Interviewer: The target is profilin from Heteroconchia: MSWEAYVKGQLMTPGDMASAGIYGLDGGEWSREGPIKPLPTEITRLIAIIQGKETDFNSIRLGGMSFLYITHDPQEGCITLNRINAPSDEEKYVCCGYLSKGCFIFGAVVGNWRMGNCSKVSCRLRDYLKQVGY

The starting nanobody, numbered sequentially like the target, is: DVQLVESGGGLVQAGGSLGLSCAASGTDISGNVIGWYRQAPGKQREMVATSTRDGSTIYADSAKGRFTISRDNAKNTVYLQMNSLKPEDTAVYYCNYGPGPLGRKPTFYWGQGTQVTVSS

Computed backbone of the complex, before any changes:
């Protein structure tokens, strides 16, 4: 399995996602599909929020896009964000992130009604990678 | 140079058994993820069994109860014992190795594959 195959085959397709990626704990991109292209420092900030190491949730940006913090759960290892100031409804991304032992899984869909599947698919991949040792 | 060499494939009747091995060189598999995938004609490559970083094992549903992954770190080798083989187990079996420290992108290594054919 390649990291590209995880993103394409286990996130984008089964999650009906607009954008997805897997990142190292340093925020470095392992693989990504779609228009949301976070910088490494933006990814490490999301990880820090999940871990309780960052308490300022204001002005979250990912790859030049602005997001509203919705919630996080340090025990589950997840965070939820909604894009704000999108130029169209087709770009009103609803996003989740799931933290594994050595990587961070990010998924984004268009429309709140897709968020349940986005979270399920992202969580499932995170759980598998965590069990393997990633 | 990391190299993985699979062996032990062959033709076997349904209900039979085969043992596969994957010898690694240019690396130490201790403490690293290593496992078995397979690809049947016209299908996507799928995980069969994985020996995890901490030494536990994960099996695909199709393999549970019939296949056993094990490793011998001293011989730098991973094994797949396949019992109660079925025609749908016919595939090329690949060793997959994903070394590296936690938190860094692993580079995946693959062996050349070994053919397993299960006749009815």
């Amino acid at each position: 399995m390649s990291w590209e195959a995880y993103v394409k085959g286990q996130l984008m397709t089964p999650g009906d996602m607009a954008s997805a990626g897997i990142y190292g704990l340093d925020g470095g991109e392992w693989s990504r599909e779609g228009p949301i292209k976070p910088l490494p420092t933006e990814i490490t900030r999301l990880i820090a929020i999940i871990q309780g190491k960052e308490t300022d949730f204001n002005s979250i940006r990912l790859g030049g896009m602005s997001f509203l913090y919705i919630t996080h759960d340090p025990q589950e290892g997840c965070i939820t964000l909604n894009r704000i100031n999108a130029p169209s409804d087709e770009e009103k991304y609803v996003c989740c992130g799931y933290l594994s032992k050595g990587c961070f899984i990010f998924g984004a869909v268009v429309g709140n009604w897709r968020m349940g599947n986005c979270s399920k698919v992202s969580c499932r991949l995170r759980d598998y990678l965590k069990q393997v040792g990633y | 140079d990391v190299q993985l060499v699979e062996s032990g494939g062959g033709l076997v009747q349904a209900g039979g058994s085969l043992g596969l091995s994957c010898a690694a060189s240019g690396t130490d598999i201790s403490g690293n993820v290593i496992g078995w995938y397979r690809q049947a004609p016209g299908k996507q490559r799928e995980m069969v069994a994985t020996s995890t970083r901490d030494g536990s094992t994960i099996y695909a549903d199709s393999a549970k109860g019939r296949f056993t992954i094990s490793r011998d770190n001293a011989k730098n080798t991973v094994y797949l014992q396949m019992n109660s083989l079925k025609p749908e187990d016919t595939a090329v079996y690949y060793c997959n190795y994903g070394p590296g420290p936690l938190g860094r992108k692993p580079t995946f290594y693959w062996g050349q594959g070994t053919q397993v054919t299960v006749s009815s």

Designer: All structures and binding effects here are model predictions, so experiments might show something different.

Interviewer: Binder V33, in CDR1, packs against target V132 and Y134. Imagine a mutant differing only by V33->M. How would its affinity compare?

Designer: Predicted affinity is far lower, and no reliable pose emerges. Methionine is probably too long for the space valine fills.

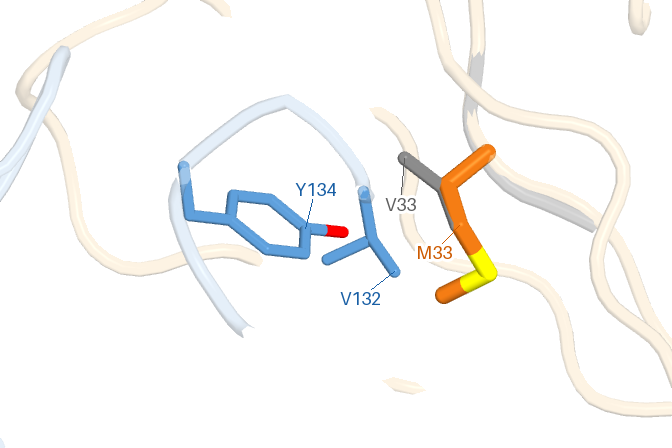
V33->M beside target V132 and Y134, with the old side chain gray, the new one orange and target residues blue. The close-ups each come from a single predicted structure, whose polar contacts are dashed; the description keeps to bonds found in a majority of the models.

Interviewer: Binder F108, in CDR3, touches target M1, S2, W3, Y6 and Y134. True or false: with F108->S, the binder no longer binds as well.

Designer: True, it is predicted to bind much less well, with no dependable placement. Small, polar serine likely leaves this largely nonpolar patch uncovered.

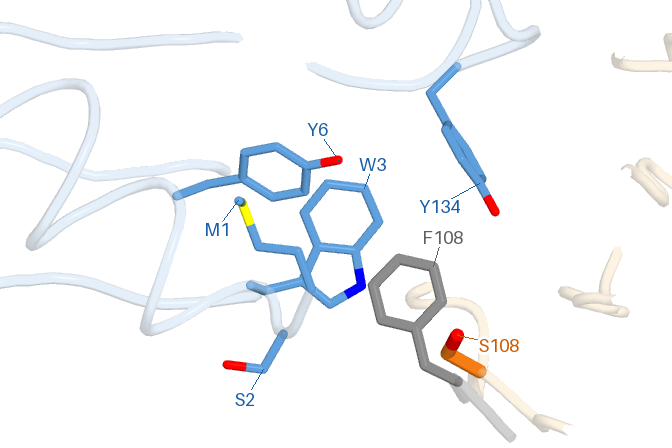
F108->S with target M1, S2, W3, Y6 and Y134.

Interviewer: In CDR3, binder G98 hydrogen-bonds through its backbone to target Y134, while P99 has no steady contact. Weaker or stronger with G98->L/P99->Y?

Designer: Stronger, the model predicts, so this becomes the baseline. L98 packs against target Y134, Y99 grazes it, and binder G100 now supplies a backbone hydrogen bond to it. Binder R53 gains packing on target G133 and Y134, while some contacts with M1 and V132 disappear. Enclosing Y134 may explain the gain, but neither substitution can be credited alone.

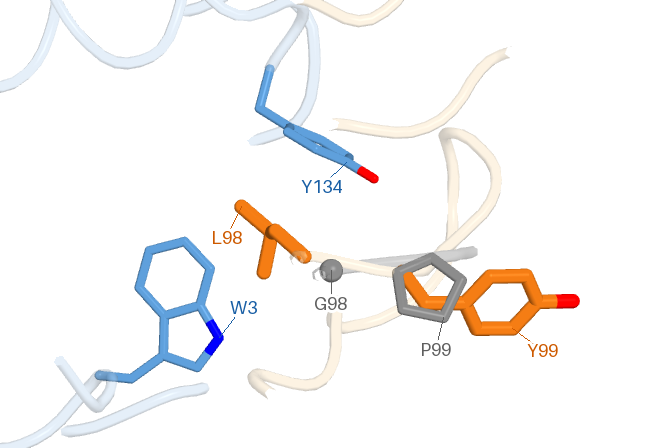
G98->L/P99->Y with target W3 and Y134.

Interviewer: Binder F108 now rests on target M1, S2, W3 and Y6. Does F108->Y strengthen the hold?

Designer: No, predicted binding gets much weaker. Tyrosine keeps those contacts and adds a hydrogen bond to target Y6, so the contacts don't explain it. Perhaps the hydroxyl is costly to accommodate.

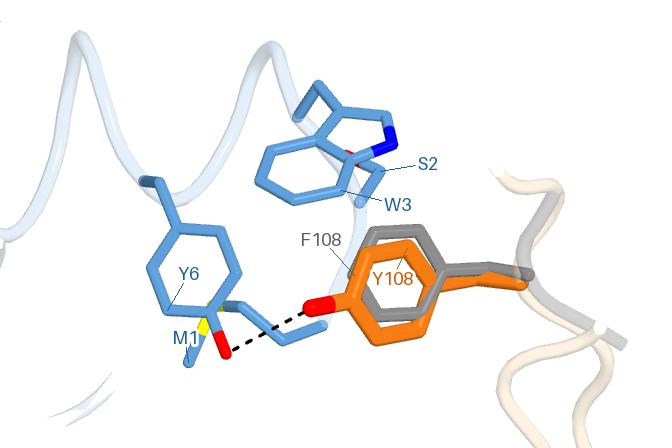
F108->Y with target M1, S2, W3 and Y6.

Interviewer: Binder L98 touches target Y134. Binder K105, also in CDR3, lies against target W3 and W30 and hydrogen-bonds to W30's backbone. Claim: L98->I/K105->W and the baseline bind about equally.

Designer: False; the mutant is expected to bind far worse, and its pose is uncertain. Isoleucine branches closer to the backbone, and tryptophan is much bulkier than lysine. Either could be responsible.

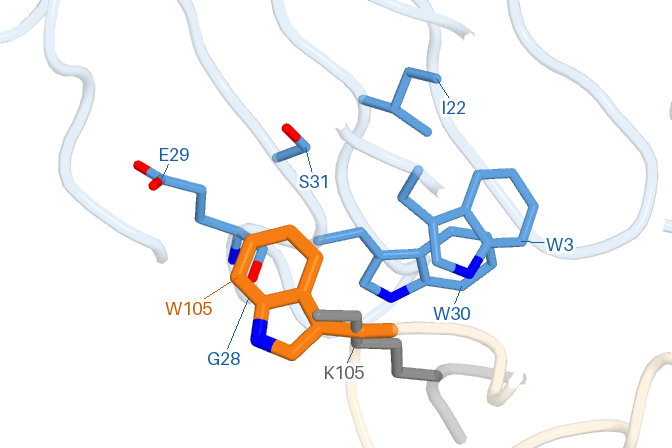
K105->W near target W3 and W30, with the mutant laid onto the baseline's pose.

Interviewer: Binder V33 now contacts only target V132. How would affinity compare with V33->T?

Designer: It is computed to be far lower, without a credible pose. Threonine is nearly valine's shape but swaps a methyl for a hydroxyl. Together with the methionine result, that suggests this spot needs something both compact and nonpolar.

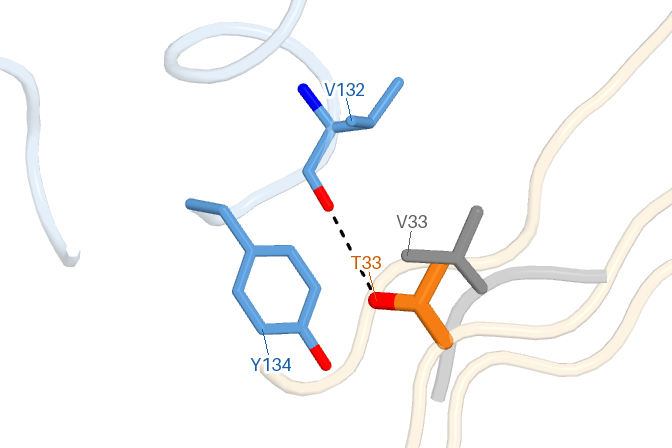
V33->T with target V132 and Y134.

Interviewer: Binder G100 makes that backbone hydrogen bond to target Y134. True or false: G100->I binds less well than the baseline.

Designer: True, and the predicted loss is large. The model cannot place this mutant reliably. Glycine may allow a backbone shape or close approach that isoleucine prevents.

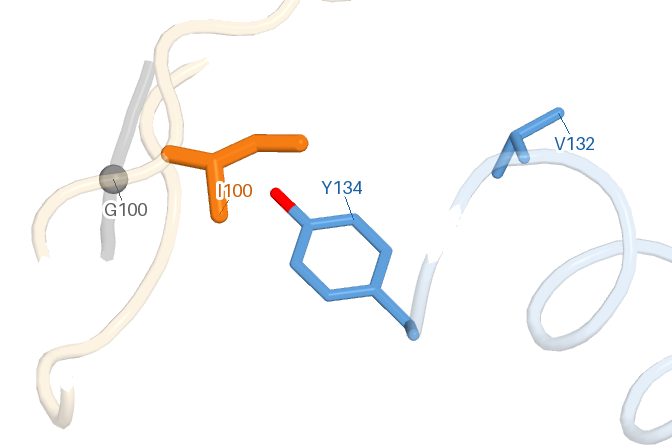
G100->I with target V132 and Y134.

Interviewer: Binder L102, in CDR3, packs against target K101 and Y134. Weaker or stronger with L102->V?

Designer: Weaker, by prediction. Valine only brushes target K101, G102, G133 and Y134, and binder R53 trades its hydrogen bond to target G133 for one to Y134. Leucine's extra reach probably matters.

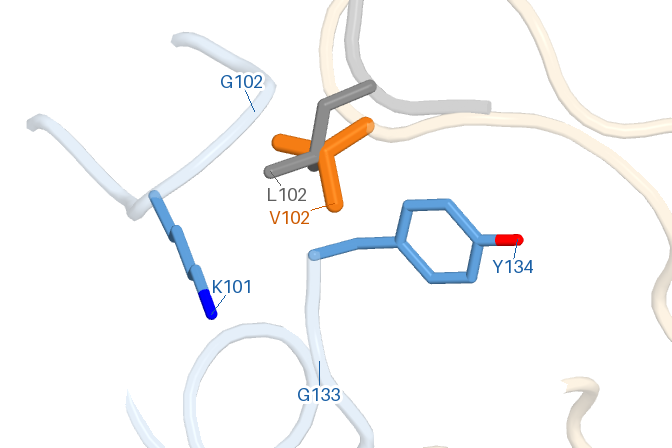
L102->V with target K101, G102, G133 and Y134.

Interviewer: Binder T52, in CDR2, sits against target V132. Does T52->N strengthen binding?

Designer: No, modelled binding weakens. Asparagine still touches V132 and adds a hydrogen bond to target Q131's backbone, but binder L102 loses target K101. Threonine's compact shape may fit against the valine better.

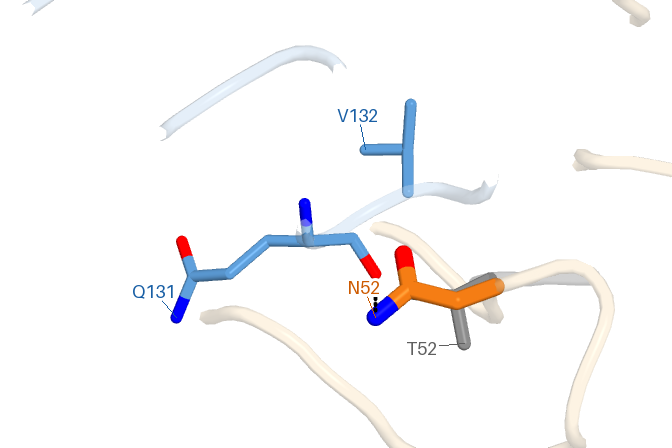
T52->N with target Q131 and V132.

Interviewer: Binder I58, in CDR2, contacts target Y128 and Q131. Claim: the I58->V mutant and the baseline bind about equally.

Designer: False; it is predicted to bind worse. Valine keeps both partners, and binder Y37 gains a hydrogen bond to target Y6. However, binder R53 loses its bond to target G133, and binder L102 leaves target K101. One carbon fewer may shift how the binder sits on this helix.

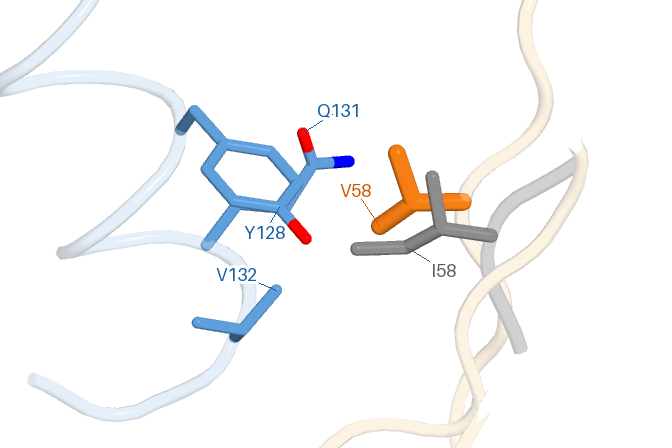
I58->V with target Y128, Q131 and V132.

Interviewer: Binder D28, in CDR1, has no steady contact, while T52 touches target V132. Imagine D28->T/T52->L. How would affinity compare?

Designer: The prediction is far lower affinity, with no convincing pose. Leucine may crowd target V132, though an effect of D28->T cannot be excluded.

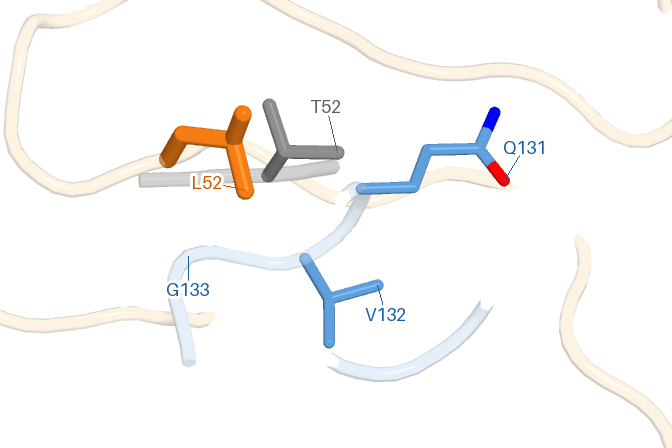
T52->L with target Q131, V132 and G133.

Interviewer: Staying with binder T52 against target V132, true or false: T52->R no longer matches the baseline's binding.

Designer: True, it is expected to bind far less well, and its placement is unresolved. Arginine brings length and charge to a nonpolar contact. All three replacements are larger than threonine, which suggests limited room.

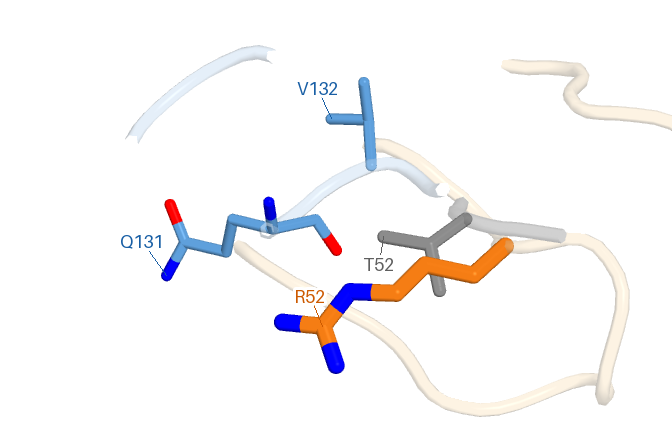
T52->R with target Q131 and V132.

Interviewer: Binder T50, in CDR2, only grazes target Y128 and V132. Weaker or stronger with T50->H?

Designer: Much weaker, in the model. Histidine grazes the same pair. Binder I58 gains target V132, binder R53 moves its hydrogen bond from target G133 to Y134, and binder L102 loses target K101. The ring may displace its neighbours, but these shifts hardly explain so large a drop.

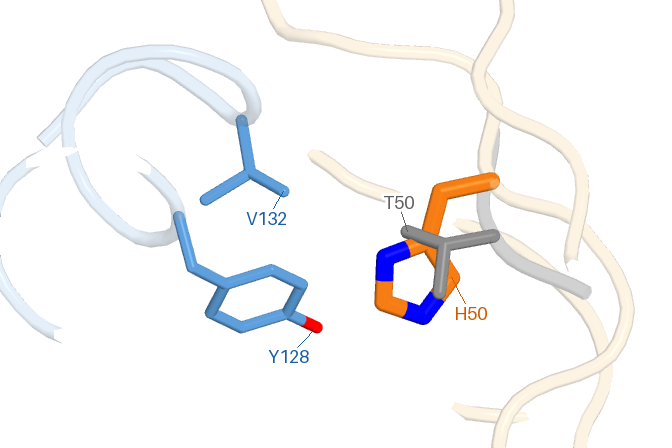
T50->H with target Y128 and V132.

Interviewer: Binder K105 lies along target W3 and W30, hydrogen-bonding to W30's backbone. Does K105->M tighten the grip?

Designer: No, predicted binding gets weaker. Methionine keeps the packing on both tryptophans but loses the hydrogen bond. Lysine apparently contributes through its amino tip as well as its carbon chain.

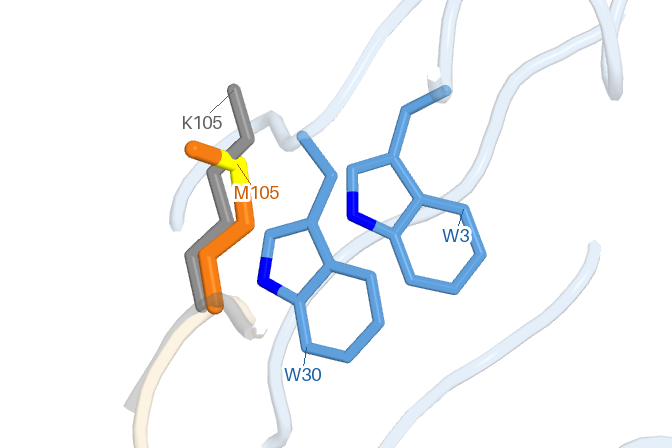
K105->M with target W3 and W30.

Interviewer: Binder R53, in CDR2, makes a backbone-to-backbone hydrogen bond with target V132, bonds to G133's backbone, and packs on G133 and Y134. Claim: R53->I binds about as well as the baseline.

Designer: False; computed binding is worse. Isoleucine retains the V132 bond and the packing, but the G133 bond goes, as does binder L102's contact with target K101. Arginine's polar end is probably what is missed.

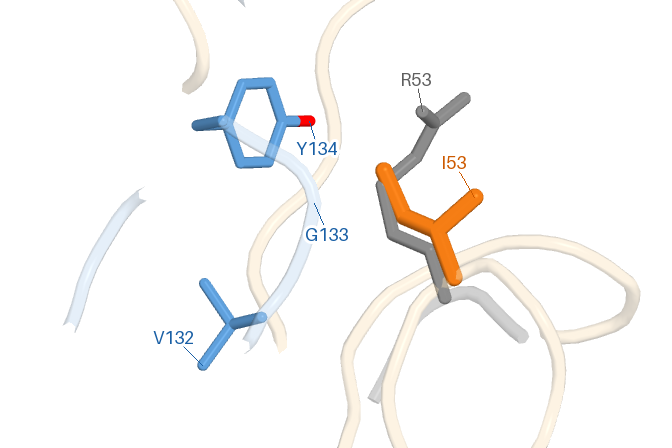
R53->I with target V132, G133 and Y134.

Interviewer: How would affinity compare with R53->S, at the same spot beside target V132, G133 and Y134?

Designer: Predicted affinity is far lower. Serine keeps the backbone bond to target V132 and adds another, but loses the G133 bond and the packing on G133 and Y134. Since isoleucine fares less badly, that packing seems valuable.

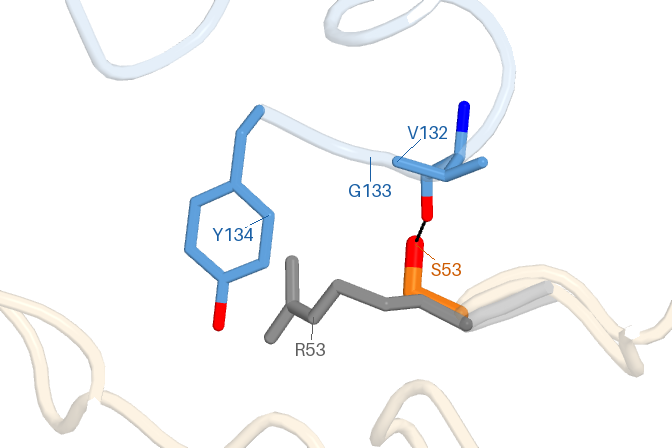
R53->S with target V132, G133 and Y134.

Interviewer: True or false: with R53->F, facing those same target residues, binding falls below the baseline's.

Designer: True, far below in the prediction. Phenylalanine makes only glancing contact with target K101 and G133, and both of arginine's hydrogen bonds vanish. Binder G100 also loses its bond to target Y134, and binder L102 loses target K101. The rigid ring likely cannot fit where a flexible chain does.

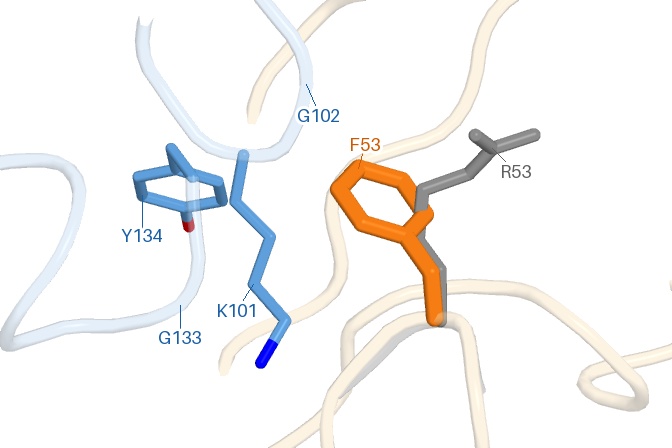
R53->F with target K101, G102, G133 and Y134, the baseline binder laid onto the new pose.

Interviewer: Binder F108 packs against target M1, S2, W3 and Y6. Weaker or stronger with F108->M?

Designer: Stronger, as modelled, and it becomes the baseline. M108 packs on target S2, W3 and Y6 and makes a backbone hydrogen bond to S2. In the binder's framework, Y37 gains packing and a hydrogen bond with target Y6, and R45's backbone bonds to target Q10. Binder R53 loses its bonds to target V132 and G133 and its packing on G133. Flexible, nonpolar methionine may let the framework settle against the target's N-terminal helix, outweighing those losses.

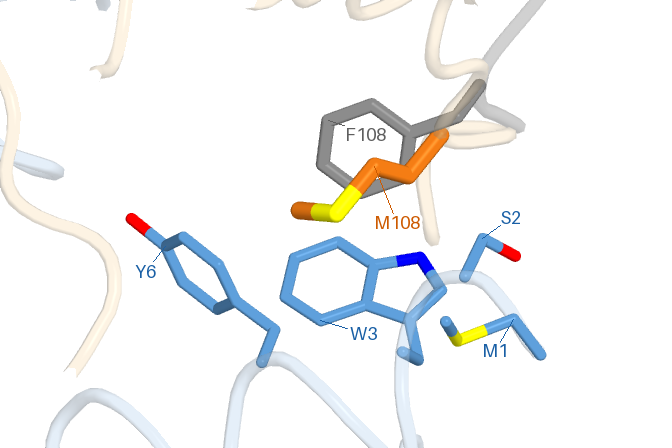
F108->M with target M1, S2, W3 and Y6.

Interviewer: Which design comes out best overall?

Designer: The one carrying G98->L/P99->Y/F108->M. It is predicted to bind far better than the start, with a confidently modelled interface: DVQLVESGGGLVQAGGSLGLSCAASGTDISGNVIGWYRQAPGKQREMVATSTRDGSTIYADSAKGRFTISRDNAKNTVYLQMNSLKPEDTAVYYCNYLYGPLGRKPTMYWGQGTQVTVSS

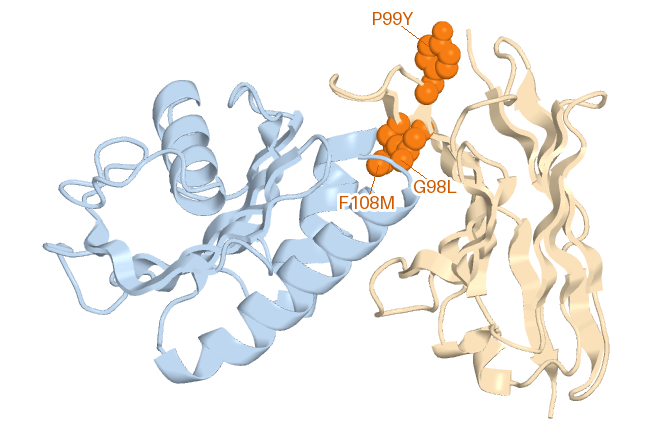
The final complex, with the target pale blue, the binder pale orange and side chains that differ from the start as orange spheres.

Interviewer: What does this target want from a binder?

Designer: The predictions favor covering both ends of its chain. Around target Y134, they favor binder L98, introduced together with Y99, glycine at 100, leucine's reach at 102, and arginine at 53, which ends up hydrogen-bonding to Y134. Along target Y128 to V132, they favor compact, nonpolar valine at binder 33, small threonines at 50 and 52, and isoleucine at 58.

Near the target's N-terminus, they favor a flexible, nonpolar side chain at binder 108, and lysine at 105 for both packing and hydrogen bonding. Binder P106 also covers target W3, W30 and Y134, and framework Y37 meets target Y6, though neither is varied here.

They disfavor extra bulk beside target V132, hydroxyls at binder 33 or 108, and shorter side chains at 53, 58 or 102. An added hydrogen bond alone is no reason to expect tighter binding.